# Nanobody design against protein 019R

The target is the GIY-YIG domain of uncharacterized protein 019R from Invertebrate iridescent virus 6.

Target sequence: KIGYIYAIENNLNDEVYIGSTLRTIEERFSEHKASARRRPTCTFHKFMSLHGIEHFKIIELKKIEVNSFFELQALEESYIRDYGSLNTI

Starting nanobody (numbered sequentially, like the target): QVQLVESGGGLVQPGGSLRLSCAASGSIPYILSMGWYRQAPGEQRESVASMRSGGITEYADSVKGRFTISRDNAKNTVALQMNSLKPEDTAVYYCHARVRRLRLSINYWGQGTQVTVSS

Predicted structure:
């Protein structure tokens, strides 16, 4: 399976959200934007909604072949630890 | 750790052009921003241009319209195309990279490359 680790950046400050997906990062970004518009319940989606979704961009950090979703999640956790300042809730 | 290596400085006449390049090497971290600062003798180092990994740019007012920054995320390189150069652009130009690790900013600097604009 091909998985992706991604970062969502903004043009207002240095805060970063880290995530992973087995789909395209563009599909995943659309989901994040929809959640921020409709029902921003987590810290990241509230931040997106507060500052305006148009100020955010998604970038690929890592493309990796994995045997399971759990392998991707383990890698995501290390990226969150290193970079994910918006991943606290 | 990130190491930055600049190239492309030199002596040029007013109105001329130069292109500065910078490559990041070492451990390949997530580099949030790459850009250029400059420092003239007796002055403080000032920001010239920067570009975030997502493509957002910022320019000092004094260089807008004359300088263009570009960045290649896959190669971890940044370049500064400097057109219509003026004597006041004379300075040492430093490559800069900014890495965000949780709530900490880590700044890395190159050694600097001299740009001299003189007739």
């Amino acid at each position: 399976k091909i998985g992706y680790i991604y970062a969502i950046e903004n043009n207002l400050n240095d805060e970063v959200y880290i995530g992973s997906t087995l789909r395209t990062i563009e599909e995943r970004f659309s989901e994040h934007k929809a959640s921020a518009r409709r029902r921003p319940t987590c810290t990241f989606h509230k931040f997106m909604s507060l500052h305006g979704i148009e100020h955010f961009k998604i970038i690929e950090l890592k493309k990796i072949e994995v045997n399971s979703f759990f392998e991707l999640q383990a890698l995501e956790e290390s990226y969150i630890r290193d970079y994910g300042s918006l991943n606290t809730i | 750790q990130v190491q930055l290596v600049e190239s492309g400085g030199g002596l040029v006449q007013p109105g001329g052009s130069l292109r500065l390049s910078c490559a990041a090497s070492g451990s390949i971290p997530y580099i949030l921003s790459m850009g250029w600062y400059r420092q003239a003798p007796g002055e403080q180092r000032e920001s010239v241009a920067s570009m975030r990994s997502g493509g957002i740019t910022e320019y000092a007012d004094s260089v807008k319209g004359r300088f263009t920054i570009s960045r290649d995320n896959a190669k971890n390189t940044v370049a500064l195309q400097m057109n219509s150069l003026k004597p006041e652009d004379t300075a040492v130009y430093y490559c800069h990279a900014r890495v965000r690790r949780l709530r900490l900013s880590i700044n890395y600097w190159g050694q600097g490359t001299q740009v001299t604009v003189s007739s």

All structures here are computer predictions, and the effect of each change is calculated from the modelled interface rather than measured.

## CDR1 and CDR2 at the target's strands

Trial 1 puts arginine in place of Tyr30 in the binder's CDR1, and predicted binding is weaker than for the starting design. The tyrosine lies against the target's Ala7, Glu9, Val16, Ile59, Leu61 and Tyr83, and hydrogen-bonds to Glu9. The variant cannot be placed reliably on the target. A flexible, charged side chain is probably a poor match for this largely nonpolar patch.

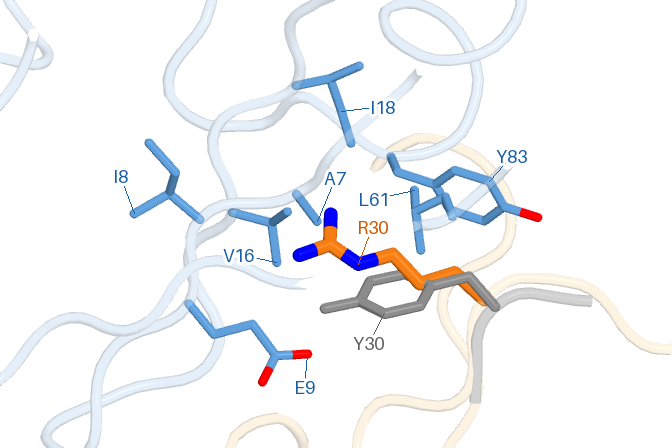
Arginine in place of Tyr30, overlaid on the earlier pose near the target's Glu9, Val16, Leu61 and Tyr83, with the old side chain gray, the new one orange and target residues blue. Each close-up shows one of several predicted models, with close polar atoms joined by dashes; the text goes by what most predictions agree on, which may be fewer bonds.

Trial 2 combines asparagine in place of Leu32 in CDR1 with aspartate in place of Ser53 in CDR2, and the pair is expected to hurt. Leu32 rests against the target's Glu9 and Asp14, and Ser53 hydrogen-bonds to Glu9. The variant's pose is uncertain. Aspartate could repel Glu9 and asparagine offers less nonpolar surface, but the two effects cannot be separated.

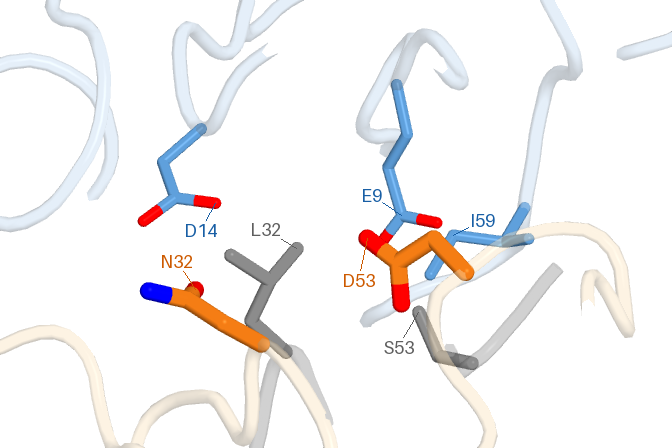
Asparagine in place of Leu32 and aspartate in place of Ser53, overlaid on the earlier pose beside the target's Glu9, Asp14 and Ile59.

With asparagine in place of Ser53, trial 3 leaves predicted binding about the same. Asparagine keeps the hydrogen bond to the target's Glu9 and adds packing against Glu9 and Ile59. However, the binder's Tyr30 loses touch with Ile59, Leu32 with Glu9, and the Gly54 backbone no longer bonds to Glu9. The gains and losses seem to cancel, and the starting design remains the current lead.

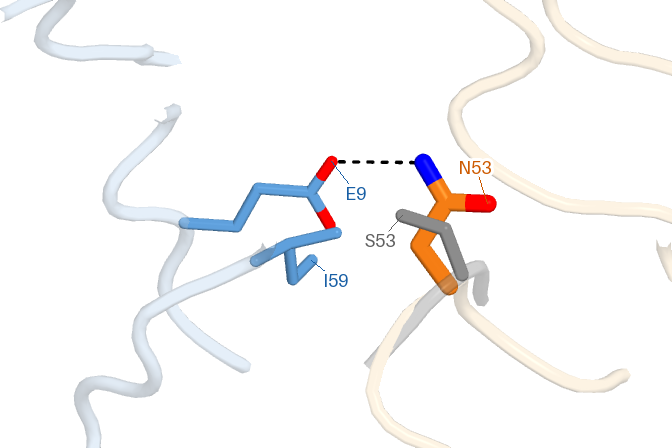
Asparagine in place of Ser53, with the target's Glu9 and Ile59.

Trial 4, methionine in place of Ile56 in CDR2, is favored by the calculation and becomes the current lead. Isoleucine touches the target's Asn11 and Lys57, and the longer, unbranched methionine reaches Asn10 as well. The binder's Arg52 also gains contact with Asn11, and Ser53 gains a backbone hydrogen bond to Glu9. The extra reach may let CDR2 settle more closely where the target's strand turns into a loop.

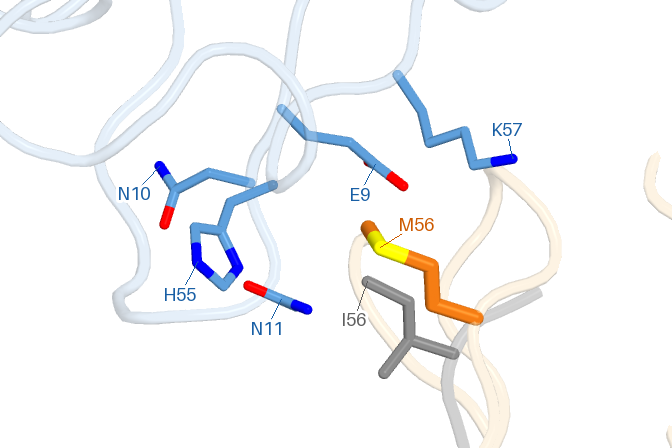
Methionine in place of Ile56, with the target's Asn10, Asn11 and Lys57.

For phenylalanine in place of Leu32, in trial 5, the predicted effect is positive, and the change joins Met56 in the current lead. Leucine by now touches only the target's Asp14, whereas the ring extends to Val16. Salt bridges appear from the binder's Arg52 to Glu9 and from Arg101 to Asp82, and Pro29 meets the target's Tyr79. The recent Arg52 and Ser53 gains disappear, as does Met56's contact with Lys57. The benefit may come from this broader resettling as much as from the larger nonpolar side chain.

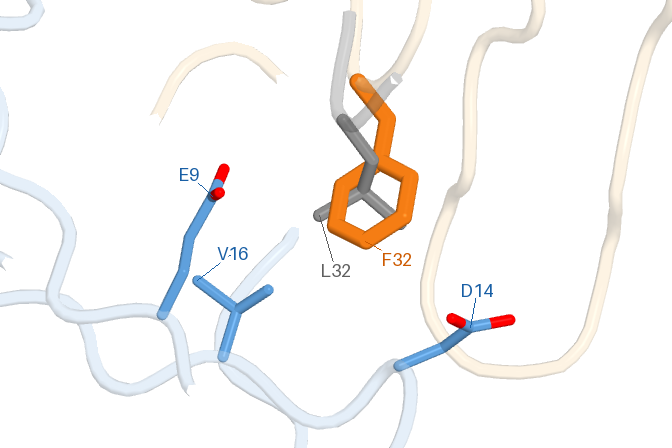
Phenylalanine in place of Leu32, with the target's Glu9, Asp14 and Val16.

Trial 6 has leucine in place of Tyr30, and predicted binding is much weaker. No dependable pose emerges, so leucine's own contacts are unknown. It lacks both the broad ring that covers the target's nonpolar patch and the hydroxyl that can bond to Glu9. Taken with the arginine result, this suggests that neither a polar tip nor hydrophobicity is enough alone.

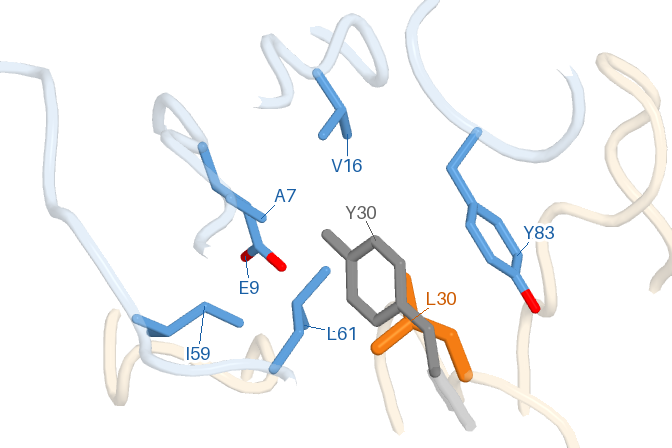
Leucine in place of Tyr30, with the target's Ala7, Glu9, Val16, Ile59, Leu61 and Tyr83.

## The arginines facing Asp82 and Glu9

Tryptophan in place of Arg101 in CDR3 makes little predicted difference in trial 7, and the current lead stands. Both side chains lie against Asp82 and Tyr83 in the target's helix. Tryptophan gives up the salt bridge to Asp82, while the binder's Leu102 gains contact with Arg81. Packing can apparently make up for the charge pair here.

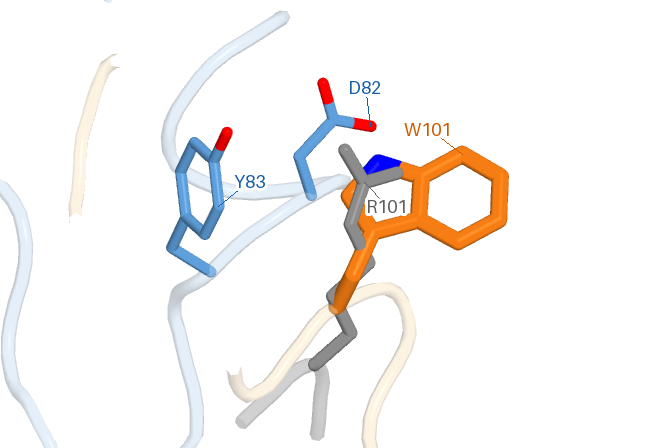
Tryptophan in place of Arg101, with the target's Asp82 and Tyr83.

Trial 8 pairs tryptophan in place of Arg52 in CDR2 with glutamate in place of Arg101, a combination the calculation strongly disfavors. In the current lead, Arg52 forms a salt bridge with the target's Glu9 and a hydrogen bond to the Asn10 backbone, while Arg101 pairs with Asp82. The variant has no well-defined binding position. Both salt bridges become impossible and glutamate may repel Asp82, though neither change can be singled out.

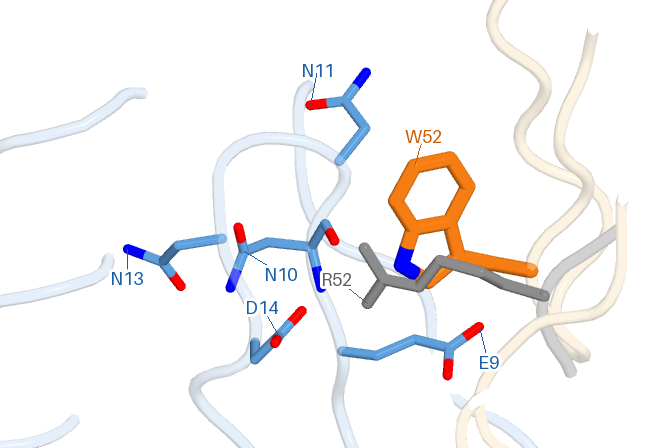
Tryptophan in place of Arg52, with the target's Glu9, Asn10, Asn13 and Asp14.

In trial 9, serine in place of Arg52 is expected to hurt a great deal. Serine only grazes the target's Glu9, replacing neither the salt bridge nor the bond to the Asn10 backbone. This change stands alone, so it points directly to the importance of Arg52, probably for its reach, charge and hydrogen-bond donors together.

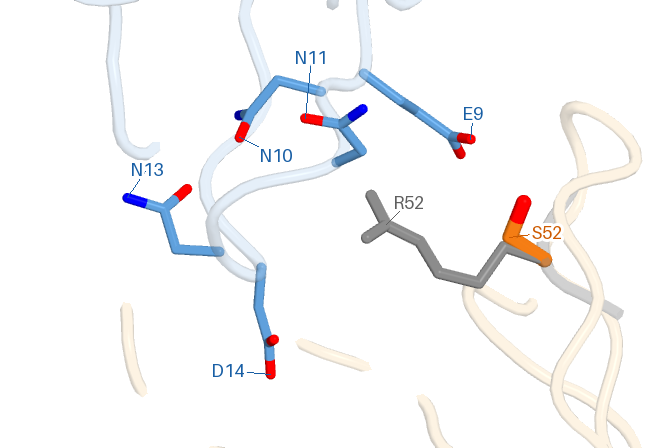
Serine in place of Arg52, with the target's Glu9, Asn10, Asn13 and Asp14.

## The CDR2 turn and the edge of CDR1

Trial 10 introduces methionine in place of Gly54 in CDR2, and predicted binding is stronger, making this the current lead. Glycine offers only a backbone hydrogen bond to the target's Glu9. Methionine trades that for packing against Glu9, Asn10, Asn11 and Lys57. These residues are polar, but their carbon atoms can support a nonpolar side chain, which likely covers surface that glycine leaves bare.

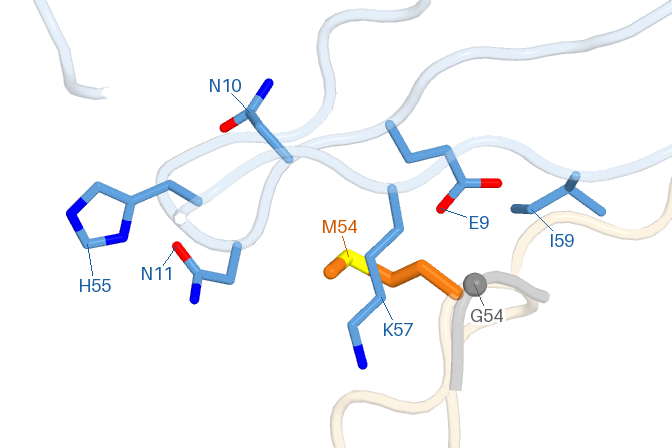
Methionine in place of Gly54, with the target's Glu9, Asn10, Asn11 and Lys57.

The predicted effect of trial 11, glycine in place of Pro29 in CDR1, is negative. The proline ring sits against the target's Tyr79 and Tyr83, while glycine just brushes Tyr83. Proline packs well with aromatic rings, and losing its rigidity may also loosen the loop next to the binder's Tyr30.

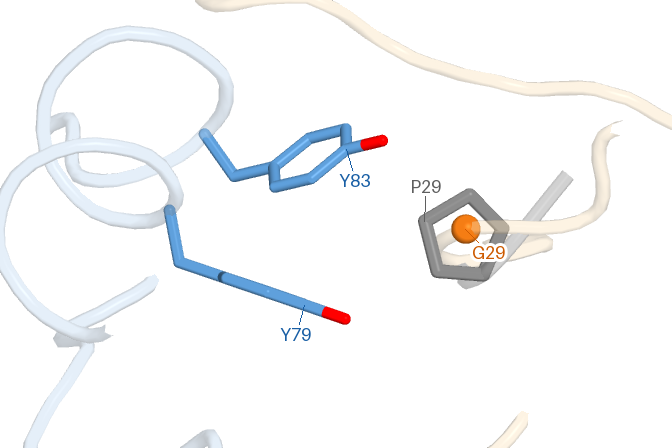
Glycine in place of Pro29, with the target's Tyr79 and Tyr83.

## CDR3 and its neighbours

Trial 12 places valine in CDR3 in place of Arg103, with an essentially neutral predicted effect, and it is not kept. Arginine makes only glancing contact with the target's Ser85 and Thr88, and valine makes no consistent contact. The binder's Leu102 gains packing with Asp82, Tyr83 and Gly84, to no net benefit. Position 103 appears peripheral.

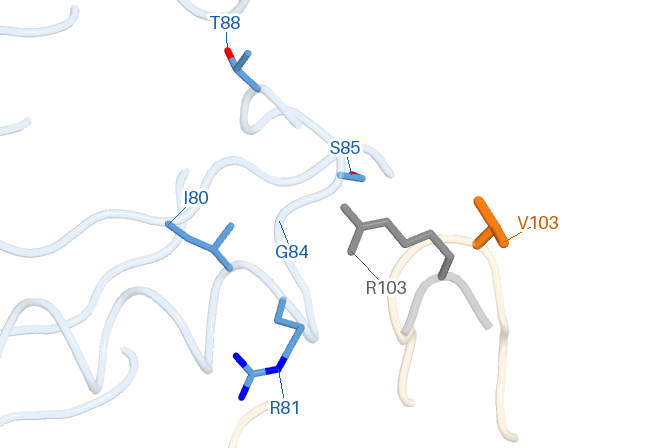
Valine in place of Arg103, with the target's Gly84, Ser85 and Thr88.

Threonine in place of Leu102, in trial 13, is neither favored nor disfavored, so leucine stays. Leucine's packing against the target's Arg81 gives way to a hydrogen bond with that residue's backbone. Both versions keep the main-chain hydrogen bond to Asp82, which may be why the side chain matters little.

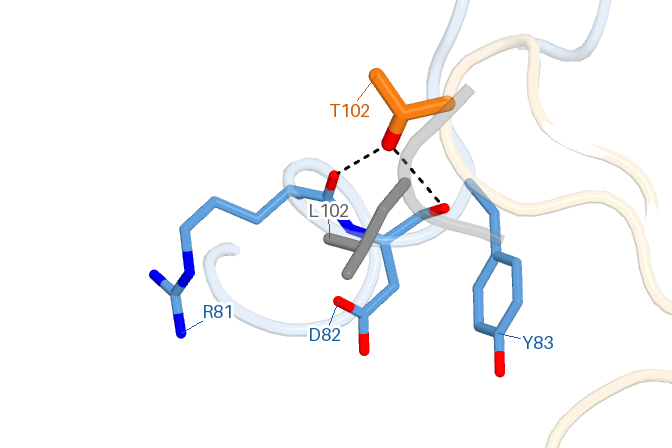
Threonine in place of Leu102, with the target's Arg81, Asp82 and Tyr83.

Trial 14 brings isoleucine in place of Met54 and, in CDR3, tyrosine in place of Arg98. Together they are expected to help, and both enter the current lead. Isoleucine touches the same target residues as methionine: Glu9, Asn10, Asn11 and Lys57. Tyrosine loses arginine's salt bridge to Asp14 and finds no lasting partner. The binder's Leu102 gains contact with Asp82, Tyr83 and Gly84, but the same gain brought no advantage in trial 12. The contacts do not explain the improvement, and neither change can take the credit alone.

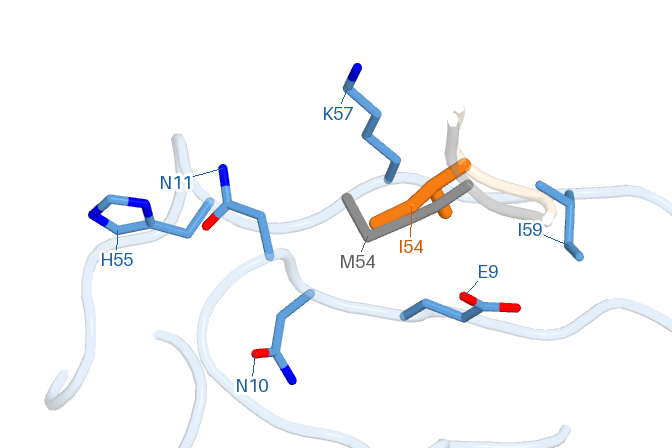
Isoleucine in place of Met54, with the target's Glu9, Asn10, Asn11 and Lys57.

Predicted binding hardly moves in trial 15, with histidine in place of Arg100 in CDR3, and the current lead is unchanged. Both residues lie against the target's Asp14 and hydrogen-bond to its backbone. Histidine adds a bond to the Asp14 side chain without evident gain. A hydrogen-bond donor seems sufficient here, even without arginine's charge.

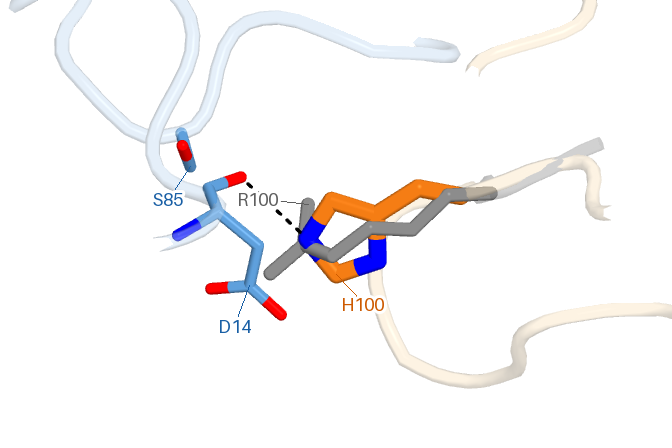
Histidine in place of Arg100, with the target's Asp14 and Ser85.

## CDR2 around Glu9

Trial 16 uses leucine in place of Arg52 and phenylalanine in place of Ile54, and the predicted effect is strongly negative. In the current lead, Arg52 pairs with the target's Glu9 and bonds to the backbones of Asn10 and Asn13, none of which leucine's side chain can do. The modelled complex is too uncertain to show new contacts. Given trial 9, losing the arginine could be reason enough, so little is learned about phenylalanine at 54.

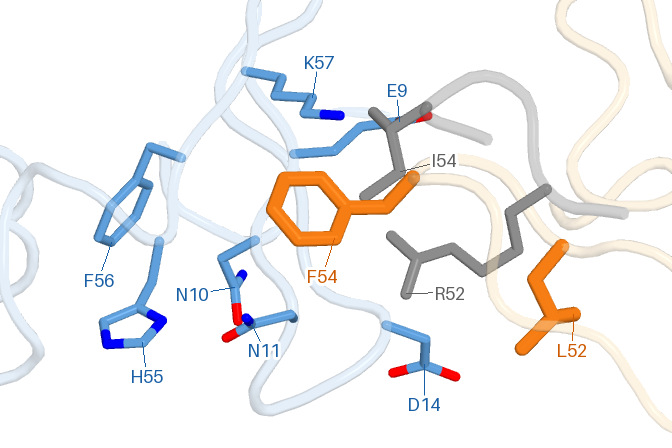
Leucine in place of Arg52 and phenylalanine in place of Ile54, with the target's Glu9, Asn10, Asn11 and Lys57.

The calculation disfavors trial 17, valine in place of Ile54 together with glycine in place of Arg101. The shorter valine keeps the target's Glu9 and Lys57 and picks up Ile59, but no longer reaches Asn10 or Asn11. Glycine loses the Asp82 salt bridge and makes only faint contact with Asp82 and Tyr83. Unlike tryptophan, it offers no bulk in return. Either change, or both, could be responsible.

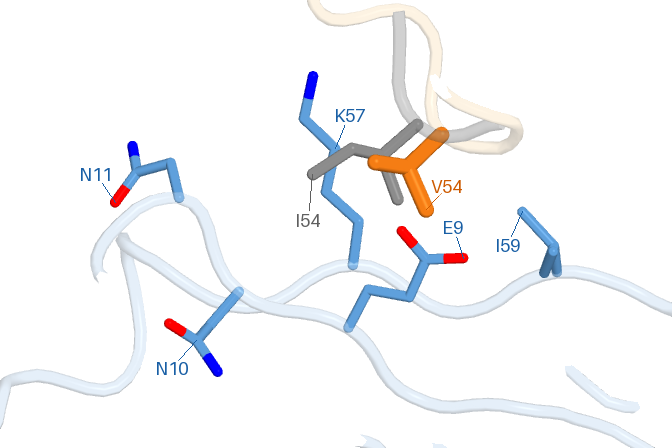
Valine in place of Ile54, with the target's Glu9, Asn10, Asn11, Lys57 and Ile59.

With lysine in place of Arg52 and serine in place of Ile54, trial 18 gives far weaker predicted binding. Lysine retains the bonds to the target's Asn10 and Asn13 backbones, but touches Glu9 without forming a salt bridge. Serine hydrogen-bonds to Glu9 and stays against Lys57, while losing Asn10 and Asn11.

Elsewhere, the binder's Pro29, Ser53 and Met56 gain packing with the target's Tyr79, Ile59 and Glu9, respectively. Ser53 loses its bond to Glu9, and Tyr30's backbone bond and Leu102's contact with Tyr83 both go. Keeping a positive charge at 52 does not rescue this pair, although the serine may share the blame.

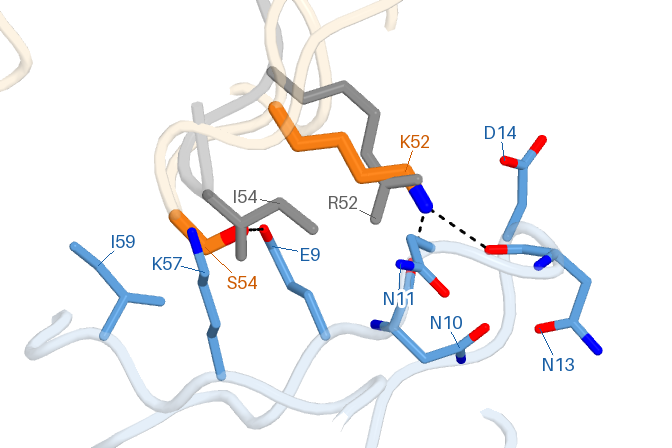
Lysine in place of Arg52 and serine in place of Ile54, with the target's Glu9, Asn10, Asn11, Asn13 and Lys57.

## The resulting complex

The best design overall comes from trial 14 and differs from the start by Phe32, Ile54, Met56 and Tyr98. Its predicted binding is far stronger than the starting design's, and its interface is modelled with confidence.

Final sequence: QVQLVESGGGLVQPGGSLRLSCAASGSIPYIFSMGWYRQAPGEQRESVASMRSIGMTEYADSVKGRFTISRDNAKNTVALQMNSLKPEDTAVYYCHAYVRRLRLSINYWGQGTQVTVSS

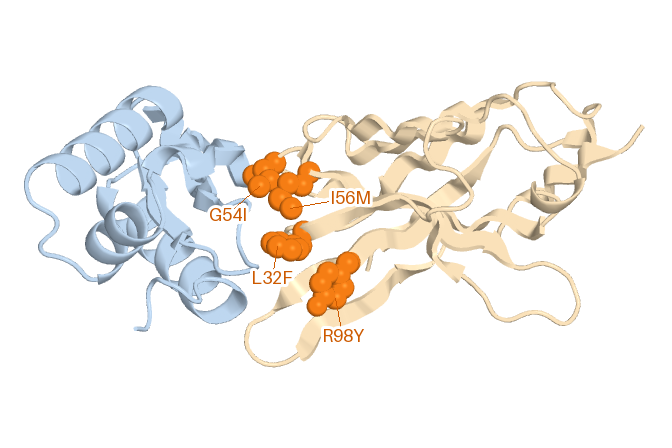
The whole final complex, with the target pale blue, the binder pale orange and side chains that differ from the start as orange spheres.

## What the target wants from a binder

The predictions favor an interface built around the target's Glu9, held by the binder's Tyr30 and Arg52. Tyrosine at 30 covers the patch of Ala7, Val16, Ile59, Leu61 and Tyr83 while bonding to Glu9. Arginine at 52 joins a Glu9 salt bridge to hydrogen bonds with the Asn10 and Asn13 backbones. Every variant that replaces either residue is disfavored.

Around these anchors, the calculation prefers substantial nonpolar side chains: phenylalanine at binder position 32 beside the target's Asp14, isoleucine or methionine at 54 against Glu9, Asn10, Asn11 and Lys57, and methionine at 56 by Asn11. Proline at 29 is preferred to glycine, and position 53 accepts a neutral hydrogen-bonding residue, serine or asparagine.

CDR3 appears more tolerant. Arginine or histidine serves at 100 and arginine or tryptophan at 101, while leucine and threonine at 102 both preserve the main-chain bond to the target's Asp82. Positions 98 and 103 need no steady target contact.

The predictions argue against replacing Tyr30 or Arg52 and against glycine at 29. Acidic residues facing the target's Glu9 or Asp82, and small side chains at binder positions 54 and 101, also look best avoided, though much of that evidence comes from paired changes.